Client: My target is a bacterial HTH cro/C1-type domain-containing protein, possibly just one domain of it: MGLVRLKIRELAAEKGWTLKEVADRSGVTYNTVKSYARRSELSMVDFTAIYKLARTFDVMIEDVVEILEE

My starting design is a 79-residue minibinder: MEELFRIVERFREGFREAEERGDLEAYERLLDELQEFFFELLEASPGSGEAREVIRRVLELANTAVRALEELEERARRQ

Predicted starting complex, target first:
Amino acid sequence: MGLVRLKIRELAAEKGWTLKEVADRSGVTYNTVKSYARRSELSMVDFTAIYKLARTFDVMIEDVVEILEE
Amino acid sequence: MEELFRIVERFREGFREAEERGDLEAYERLLDELQEFFFELLEASPGSGEAREVIRRVLELANTAVRALEELEERARRQ
């Protein structure tokens, strides 16, 4: 259980996009987008990749990253 | 928690200094170091409300820093 997660699926759903479409629009590879969307793989993420996703969703990095309650 | 907030401010100052020098290698190194700090923070203080505030500030700084780096790279591409 990690302290943070990436709200990629929620943001994609708001736009009506699949994860593959998210990858195409952001320039982040589909494998990376899938990896970041899964909660169990948050041990290492790249701020540059997260920023590209945030720009694609028209939000800030702090809006993509959810700090989980304990 | 003032120590963690001071660390974040030192990163902010480091980014400003690297940008003023035009030292893109230093800028990129600082961003990697901020990433490491972020994950160390997640491991060290997962339940603290104060740690969460520091984490939020780190994420805000990361957004500003990466945006500035991308703008510089875009200008270089456009001449």
């Amino acid at each position: 259980m990690g302290l943070v997660r990436l709200k990629i699926r929620e943001l994609a759903a708001e736009k009506g996009w699949t994860l593959k479409e998210v990858a195409d629009r952001s320039g982040v590879t589909y494998n990376t987008v899938k990896s970041y969307a899964r909660r169990s793989e948050l041990s290492m993420v790249d701020f540059t990749a997260i920023y590209k996703l945030a720009r694609t969703f028209d939000v800030m990095i702090e809006d993509v990253v959810e700090i989980l309650e304990e | 928690m003032e120590e963690l907030f001071r660390i974040v401010e030192r990163f902010r100052e480091g980014f400003r200094e690297a940008e003023e020098r035009g030292d893109l290698e230093a800028y990129e190194r600082l961003l990697d170091e901020l990433q490491e700090f972020f994950f160390e923070l997640l491991e060290a203080s997962p339940g603290s409300g104060e740690a969460r505030e520091v984490i939020r500030r780190v994420l805000e700084l990361a957004n500003t820093a990466v945006r500035a780096l991308e703008e510089l790279e875009e200008r270089a591409r456009r001449q």

How does it sit?

Consultant: All structures and binding effects here are inferred by computation, not measured. The binder uses its second and third helices. On helix 2, Leu34, Gln35 and Phe38 gather around target Phe47, while Phe39 lies along the target loop from Leu42 to Val45. On helix 3, Arg52, Ile55 and Arg56 meet target Ile67, Leu59 reaches target Val65, and Asn63 hydrogen-bonds to the backbone of target Ile61. The binder's Val66, Arg67 and Glu70 rest against target Tyr51.

Client: Call the best design so far the parent sequence. In the first trial, does the replacement Arg52Tyr strengthen its binding?

Consultant: No, predicted binding stays about the same, so Arg52 remains. Both residues lie against target Ile67 and Glu69 and hydrogen-bond to the backbone of target Leu68, which suggests that a positive charge is dispensable here.

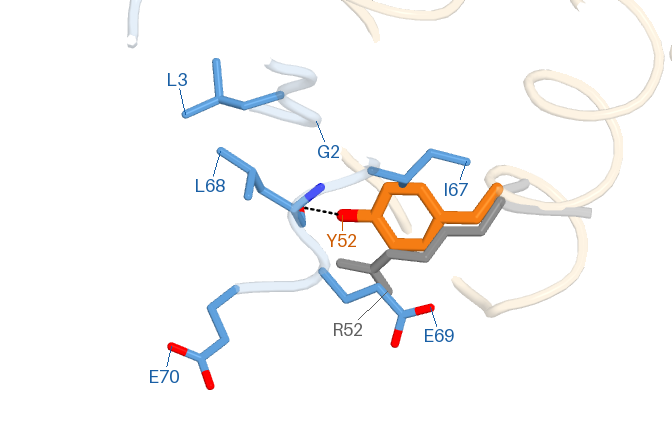
Arg52Tyr near target Ile67, Leu68 and Glu69, with the old side chain gray, the new one orange and target residues blue. Only one of the repeated predictions is pictured each time, with dashes for its possible hydrogen bonds; the text counts only contacts that most of the models share.

Client: Does Leu42Thr strengthen or weaken the complex?

Consultant: It is predicted to strengthen it, and joins the parent sequence. Leucine touches target Leu3 and Val4. Threonine keeps the Val4 contact, and its backbone hydrogen-bonds to that of Leu3, perhaps because a smaller side chain lets the chains approach. Binder Phe38 also gains target Val4 and Val45, and binder Leu31 reaches target Phe47.

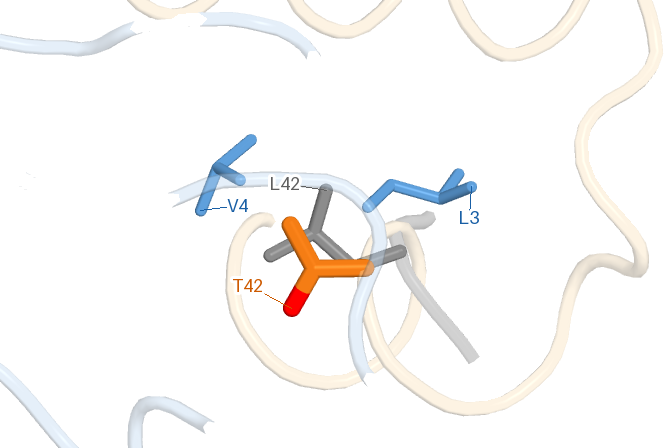
Leu42Thr beside target Leu3 and Val4.

Client: Glu43Asn with Val58Ile: keep or toss, binding-wise?

Consultant: Either; modelled binding is essentially unaffected, and the parent sequence stays. Position 43, on helix 2, trades a glancing contact with target Gly2 for one with target Leu42. On helix 3, isoleucine meets target Phe47 as valine does.

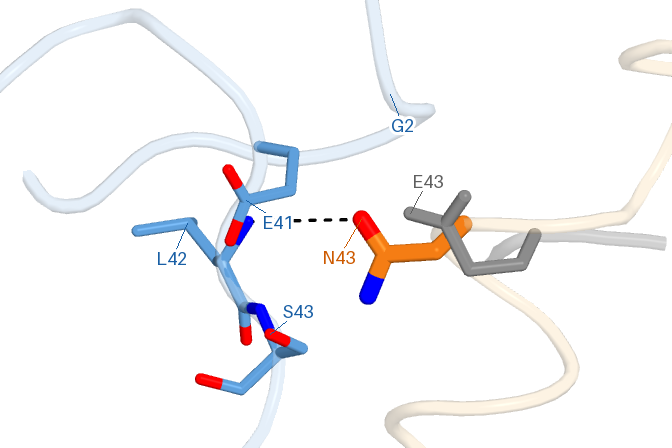
Glu43Asn near target Gly2, Glu41 and Leu42.

Client: Should I expect Leu31Phe with Ala62Met to boost binding?

Consultant: No, expect a steep decline, so neither is kept. Both original residues touch target Phe47, from different helices. Larger side chains may crowd that ring, but the variant has no reliable placement to confirm this.

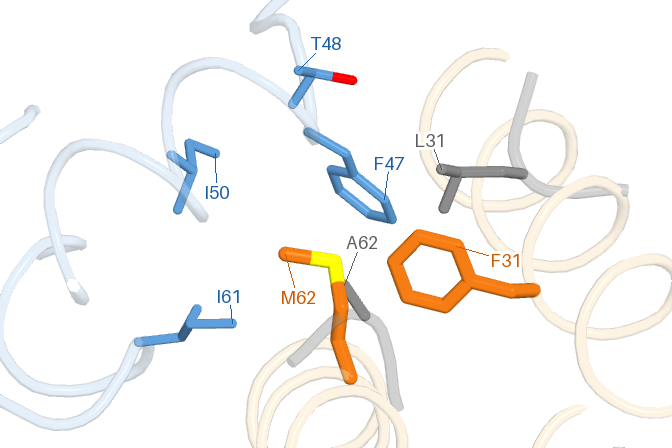
Leu31Phe and Ala62Met around target Phe47, Thr48 and Ile61.

Client: Which way do Phe38Ser and Asn63Ile shift affinity?

Consultant: Downward; affinity likely drops, and both are discarded. Serine touches target Met44 in place of the hydrophobic Val4, Val45 and Phe47. Isoleucine still meets target Ile61, but its side chain cannot hydrogen-bond to that backbone. The binder shifts, and Thr42 loses its bond to target Leu3. Either replacement could be responsible.

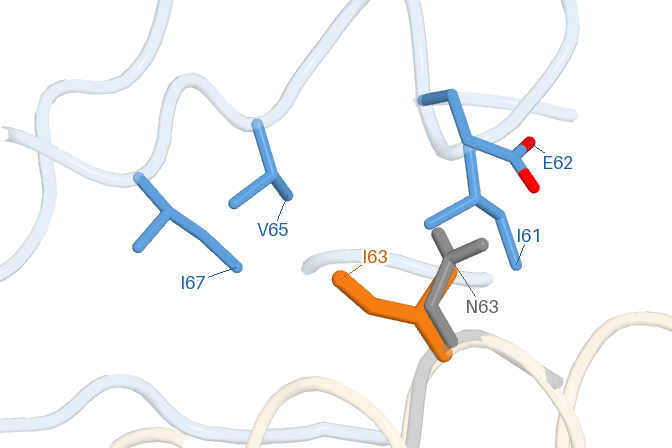
Asn63Ile near target Ile61 and Glu62, with the old binder laid onto the new pose.

Client: Does Gln35Asn with Ala62Met strengthen binding?

Consultant: No, predicted binding gets far weaker, and the parent sequence stands. No dependable pose emerges. Gln35 hydrogen-bonds to the backbone of target Phe47, which the shorter asparagine might not reach. Met62 again accompanies a large loss, making it suspect, though it is not isolated.

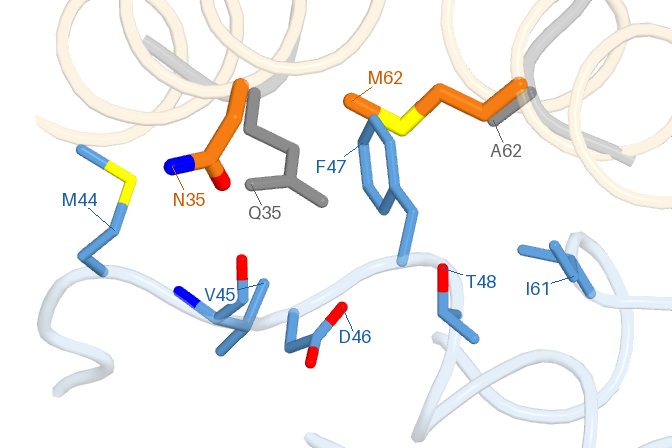
Gln35Asn and Ala62Met near target Asp46 and Phe47, with the variant laid onto the earlier pose.

Client: Do Phe38Val and Glu60Arg strengthen or weaken the complex?

Consultant: They weaken it in the model and are dropped. On helix 3, Arg60 turns a like-charge pairing with target Glu62 into a salt bridge. However, Val38 only grazes target Phe47 and misses Val4 and Val45, while binder Thr42 loses its backbone bond. The lost aromatic packing plausibly outweighs the better charge match.

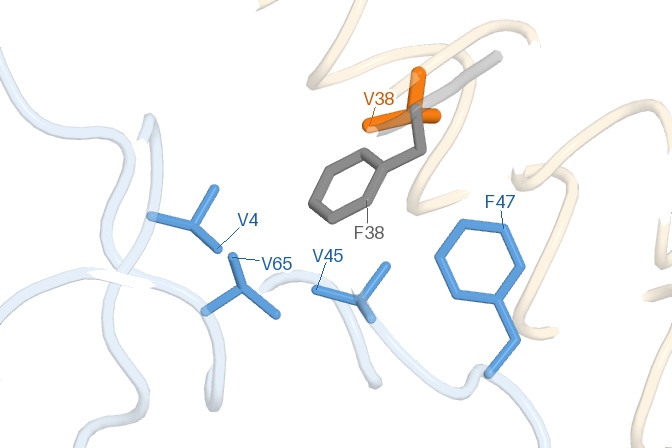
Phe38Val among target Val4, Val45, Phe47 and Val65.

Client: Leu59Ile with Asn63Ser: keep or toss?

Consultant: Toss; computed binding worsens greatly. In the parent sequence, Leu59 touches target Glu62 and Val65, and Asn63 bonds to the backbone of target Ile61. Serine may be too short, and isoleucine's branch near the backbone may fit poorly, but the variant's position is too uncertain to tell.

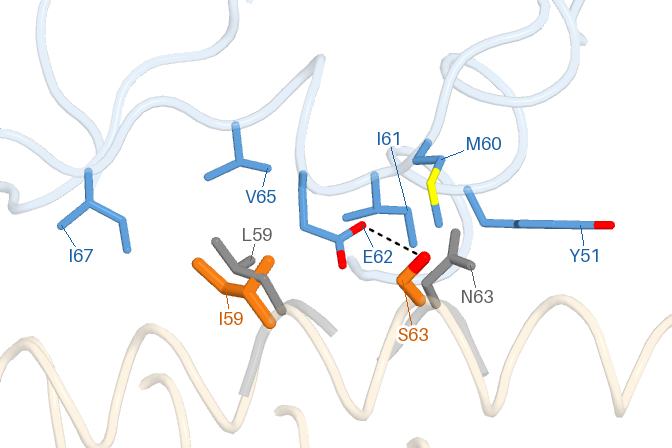
Leu59Ile and Asn63Ser facing target Met60, Ile61, Glu62 and Val65.

Client: Should I expect a boost from Arg52Leu?

Consultant: No, expect a decline, so arginine stays. Leucine retains target Ile67 but loses Glu69 and the bond to the Leu68 backbone. Arginine and tyrosine both make that bond, so a long side chain with a hydrogen-bond donor seems useful.

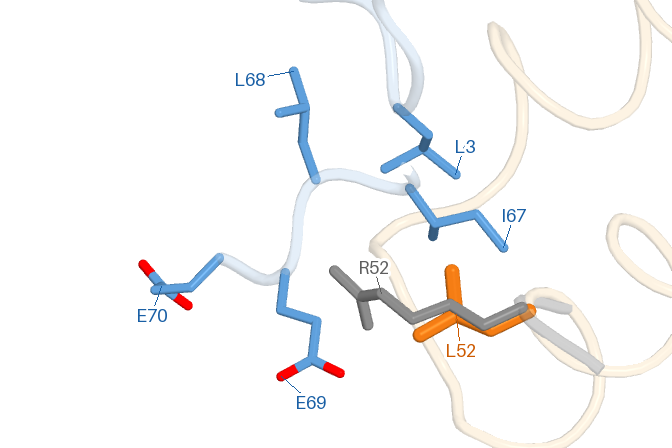
Arg52Leu beside target Ile67, Leu68 and Glu69.

Client: Predict how Phe39Leu with Leu59Ala shifts affinity.

Consultant: Upward; affinity likely rises, and both enter the parent sequence. Position 39 moves from target Ser43 and Met44 to Val45, a good hydrophobic partner for leucine. Ala59 keeps target Glu62 but gives up Val65, which binder Phe38 now reaches. Gln35 adds a bond to the backbone of target Val45. Less bulk may let the helices settle better, though neither replacement can be credited alone.

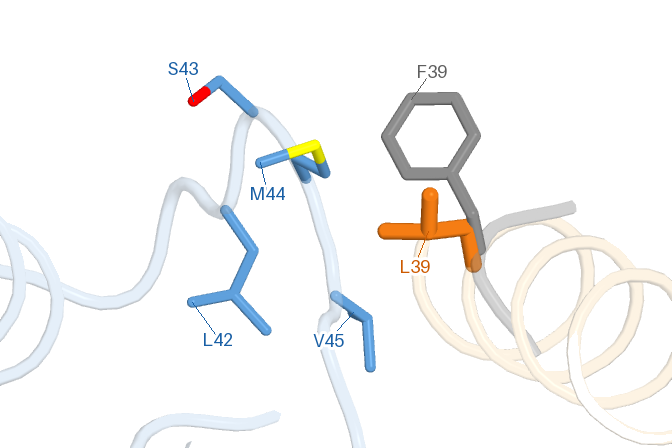
Phe39Leu along target Leu42, Ser43, Met44 and Val45.

Client: Does Gly47Pro with Ala59Leu strengthen binding?

Consultant: No, binding is predicted to weaken, so neither carries forward. In a binder loop, Pro47 presses against target Leu3 and Glu70, which glycine only brushes. Leu59 adds target Ile61 and Val65, but binder Phe38 loses Val65 and binder Ile55 loses target Val4. The new contacts may displace more useful ones.

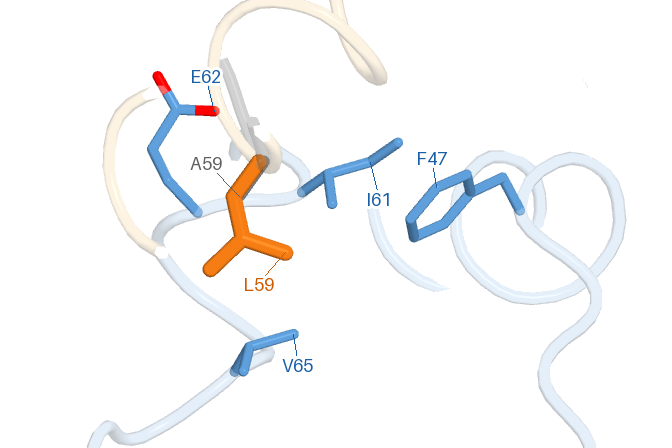
Ala59Leu near target Ile61, Glu62 and Val65.

Client: Do Phe38Val and Arg52His strengthen or weaken the complex?

Consultant: They weaken it severely in the prediction and are rejected. No trustworthy pose remains. Valine probably cannot span target Val4, Val45, Phe47 and Val65 as Phe38 does. Arg52 touches only target Ile67 in this parent sequence, and histidine's share of the loss is unclear.

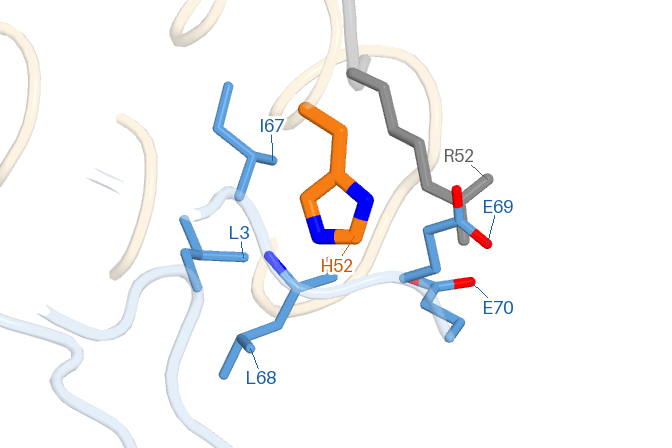
Arg52His near target Ile67, Leu68 and Glu69.

Client: Ala59Ile with Glu60Asp: keep or toss?

Consultant: Toss; modelled binding is far worse. Ile59 extends beyond target Glu62 to Ile61, Val65 and Ile67, while Asp60 leaves a negative charge near Glu62. Binder Phe38 again loses target Val65, and Asn63 loses target Tyr51 and Met60. That fits crowding at position 59, although aspartate may contribute.

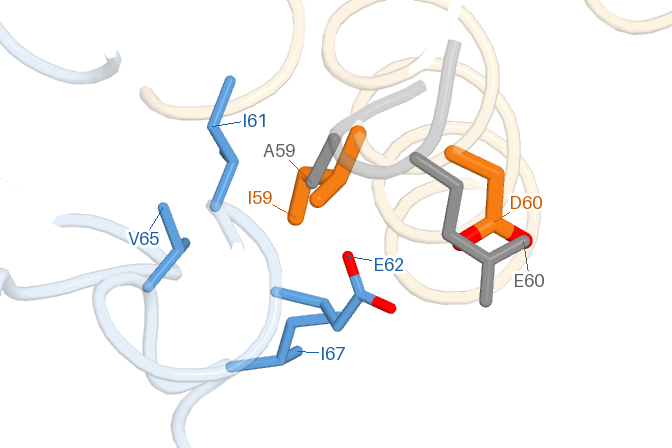
Ala59Ile and Glu60Asp facing target Ile61, Glu62, Val65 and Ile67.

Client: Should I expect Asp32Gln with Glu43Asn to boost binding?

Consultant: Yes, a boost is predicted, and both join the parent sequence. Glu43 only skims target Met1 and Leu42, whereas Asn43 touches and hydrogen-bonds to target Glu41. Position 32, on helix 2, makes no lasting contact either way. Removing negative charges may ease the approach to that acidic residue. Still, Asn43 brings no gain in its earlier trial with Val58Ile, so Gln32 or the intervening changes may matter.

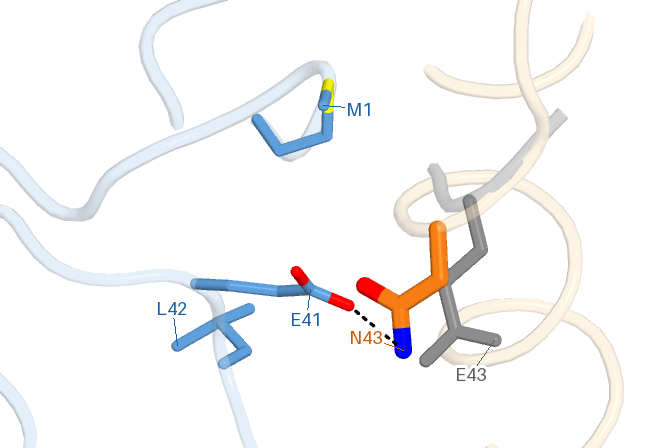
Glu43Asn beside target Met1, Glu41 and Leu42.

Client: In which direction do Arg52Ala and Ala59Leu move affinity?

Consultant: Sharply downward, by prediction, so the parent sequence holds. Ala52 keeps target Ile67 but loses the bond to the Leu68 backbone. Leu59 trades target Glu62 for Val65, while binder Phe38 loses Val65 and Asn63 loses target Tyr51.

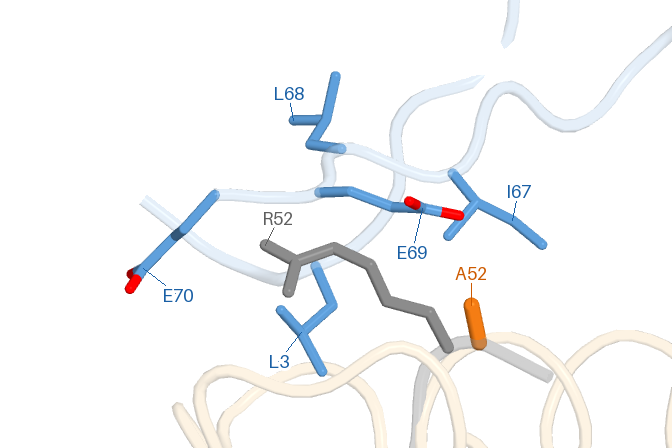
Arg52Ala near target Ile67 and Leu68.

Client: Does Leu39Arg with Ile55Phe strengthen binding?

Consultant: No, expected binding gets much weaker, and both are set aside. Leu39 lies along target Leu42, Ser43 and Val45, and Ile55 nestles among target Leu3, Val4 and Ile67. A charge or a bulky ring could disrupt these largely hydrophobic sites, but without a credible pose that is conjecture.

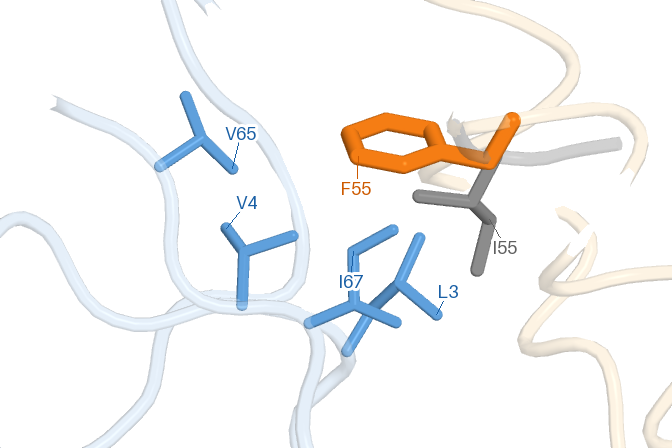
Ile55Phe among target Leu3, Val4, Val65 and Ile67.

Client: Does Arg52Ala alone strengthen or weaken the complex?

Consultant: It weakens the modelled complex and is not kept. Alanine touches target Ile67 and Glu69 but, like leucine, lacks the bond to target Leu68. Binder Val66 also loses target Thr48. The decline is smaller than with Ala59Leu added to the same parent sequence, implying that Leu59 carries its own cost.

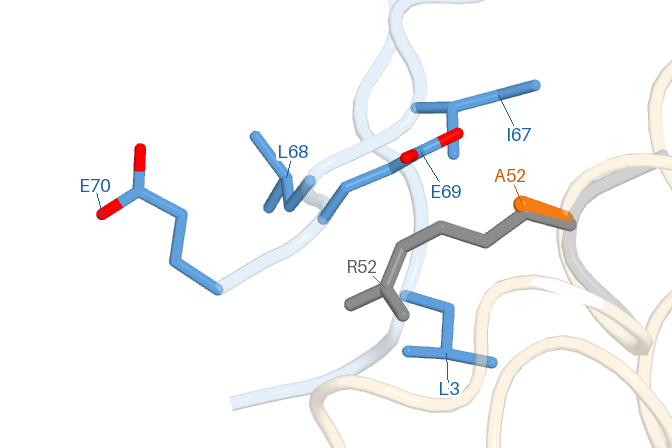
Arg52Ala beside target Ile67, Leu68 and Glu69.

Client: Leu39Met with Ala59Gly: keep or toss?

Consultant: Toss; predicted binding falls steeply, and the binder cannot be placed with confidence. Glycine removes the methyl group near target Glu62 and may destabilize helix 3, while flexible methionine may fit target Val45 less well than leucine. This trial cannot separate the two.

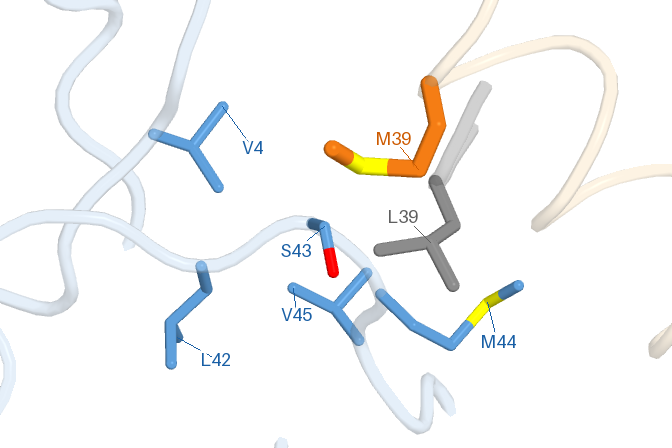
Leu39Met along target Leu42, Ser43, Met44 and Val45.

Client: Should I expect Arg52Tyr with Ala59Met to boost binding?

Consultant: No, expect a large decline, so neither is adopted. Tyr52 preserves the bond to target Leu68 and adds contacts with Leu3 and Glu69. Met59 leaves target Glu62 for Val65 and Ile67, and binder Phe38 loses Val65 once more. Tyrosine alone is neutral in the starting design, so methionine is the likelier cause.

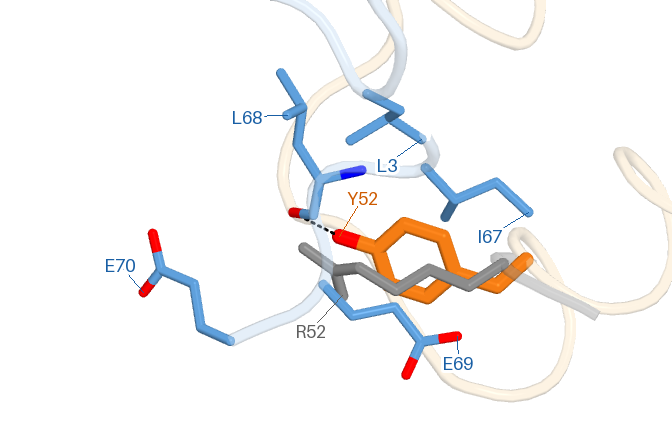
Arg52Tyr near target Leu3, Ile67, Leu68 and Glu69.

Client: Which design comes out best overall?

Consultant: The one carrying Asp32Gln, Phe39Leu, Leu42Thr, Glu43Asn and Leu59Ala. It has a confidently modelled interface and is predicted to bind far better than the start: MEELFRIVERFREGFREAEERGDLEAYERLLQELQEFFLELTNASPGSGEAREVIRRVAELANTAVRALEELEERARRQ

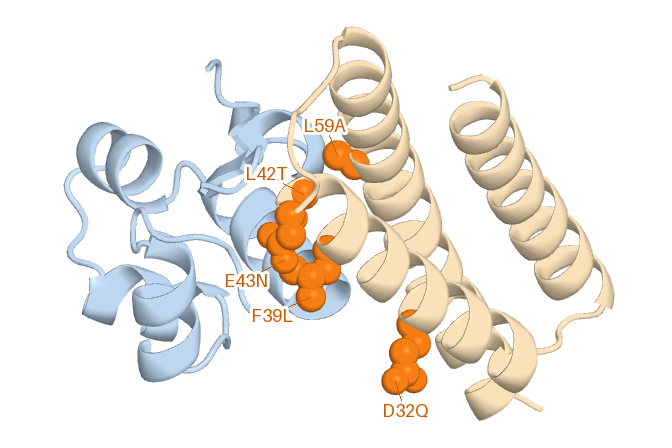
The final complex, with the target pale blue, the binder pale orange and side chains that differ from the start as orange spheres.

Client: So what does this target want from a binder?

Consultant: The predictions favor a hydrophobic center with carefully sized side chains. Binder Phe38 spans target Val45, Phe47 and Val65, with Leu31, Leu34, Val58, Ala62 and Val66 also surrounding the target's Phe47 ring. Ile55 covers target Leu3, Val4 and Ile67. Leucine at 39 is favored together with alanine at 59, which appears to leave room for Phe38.

Around that center, they favor hydrogen bonds to the target's backbone: from Gln35 to Val45 and Phe47, from the backbone of a compact Thr42 to Leu3, from Asn63 to Ile61, and from a long donor such as Arg52 to Leu68. Neutral amides at 32 and 43 do well as a pair, with Asn43 meeting target Glu41.

They disfavor shrinking Phe38, putting leucine or alanine at 52, and restoring bulk at 59. Methionine at 62, glycine at 59, arginine or methionine at 39, phenylalanine at 31 or 55, and replacing Gln35 or Asn63 also look risky, though that evidence comes only from paired replacements. A side chain that touches more of the target can still lower predicted binding, so check what its neighbors lose.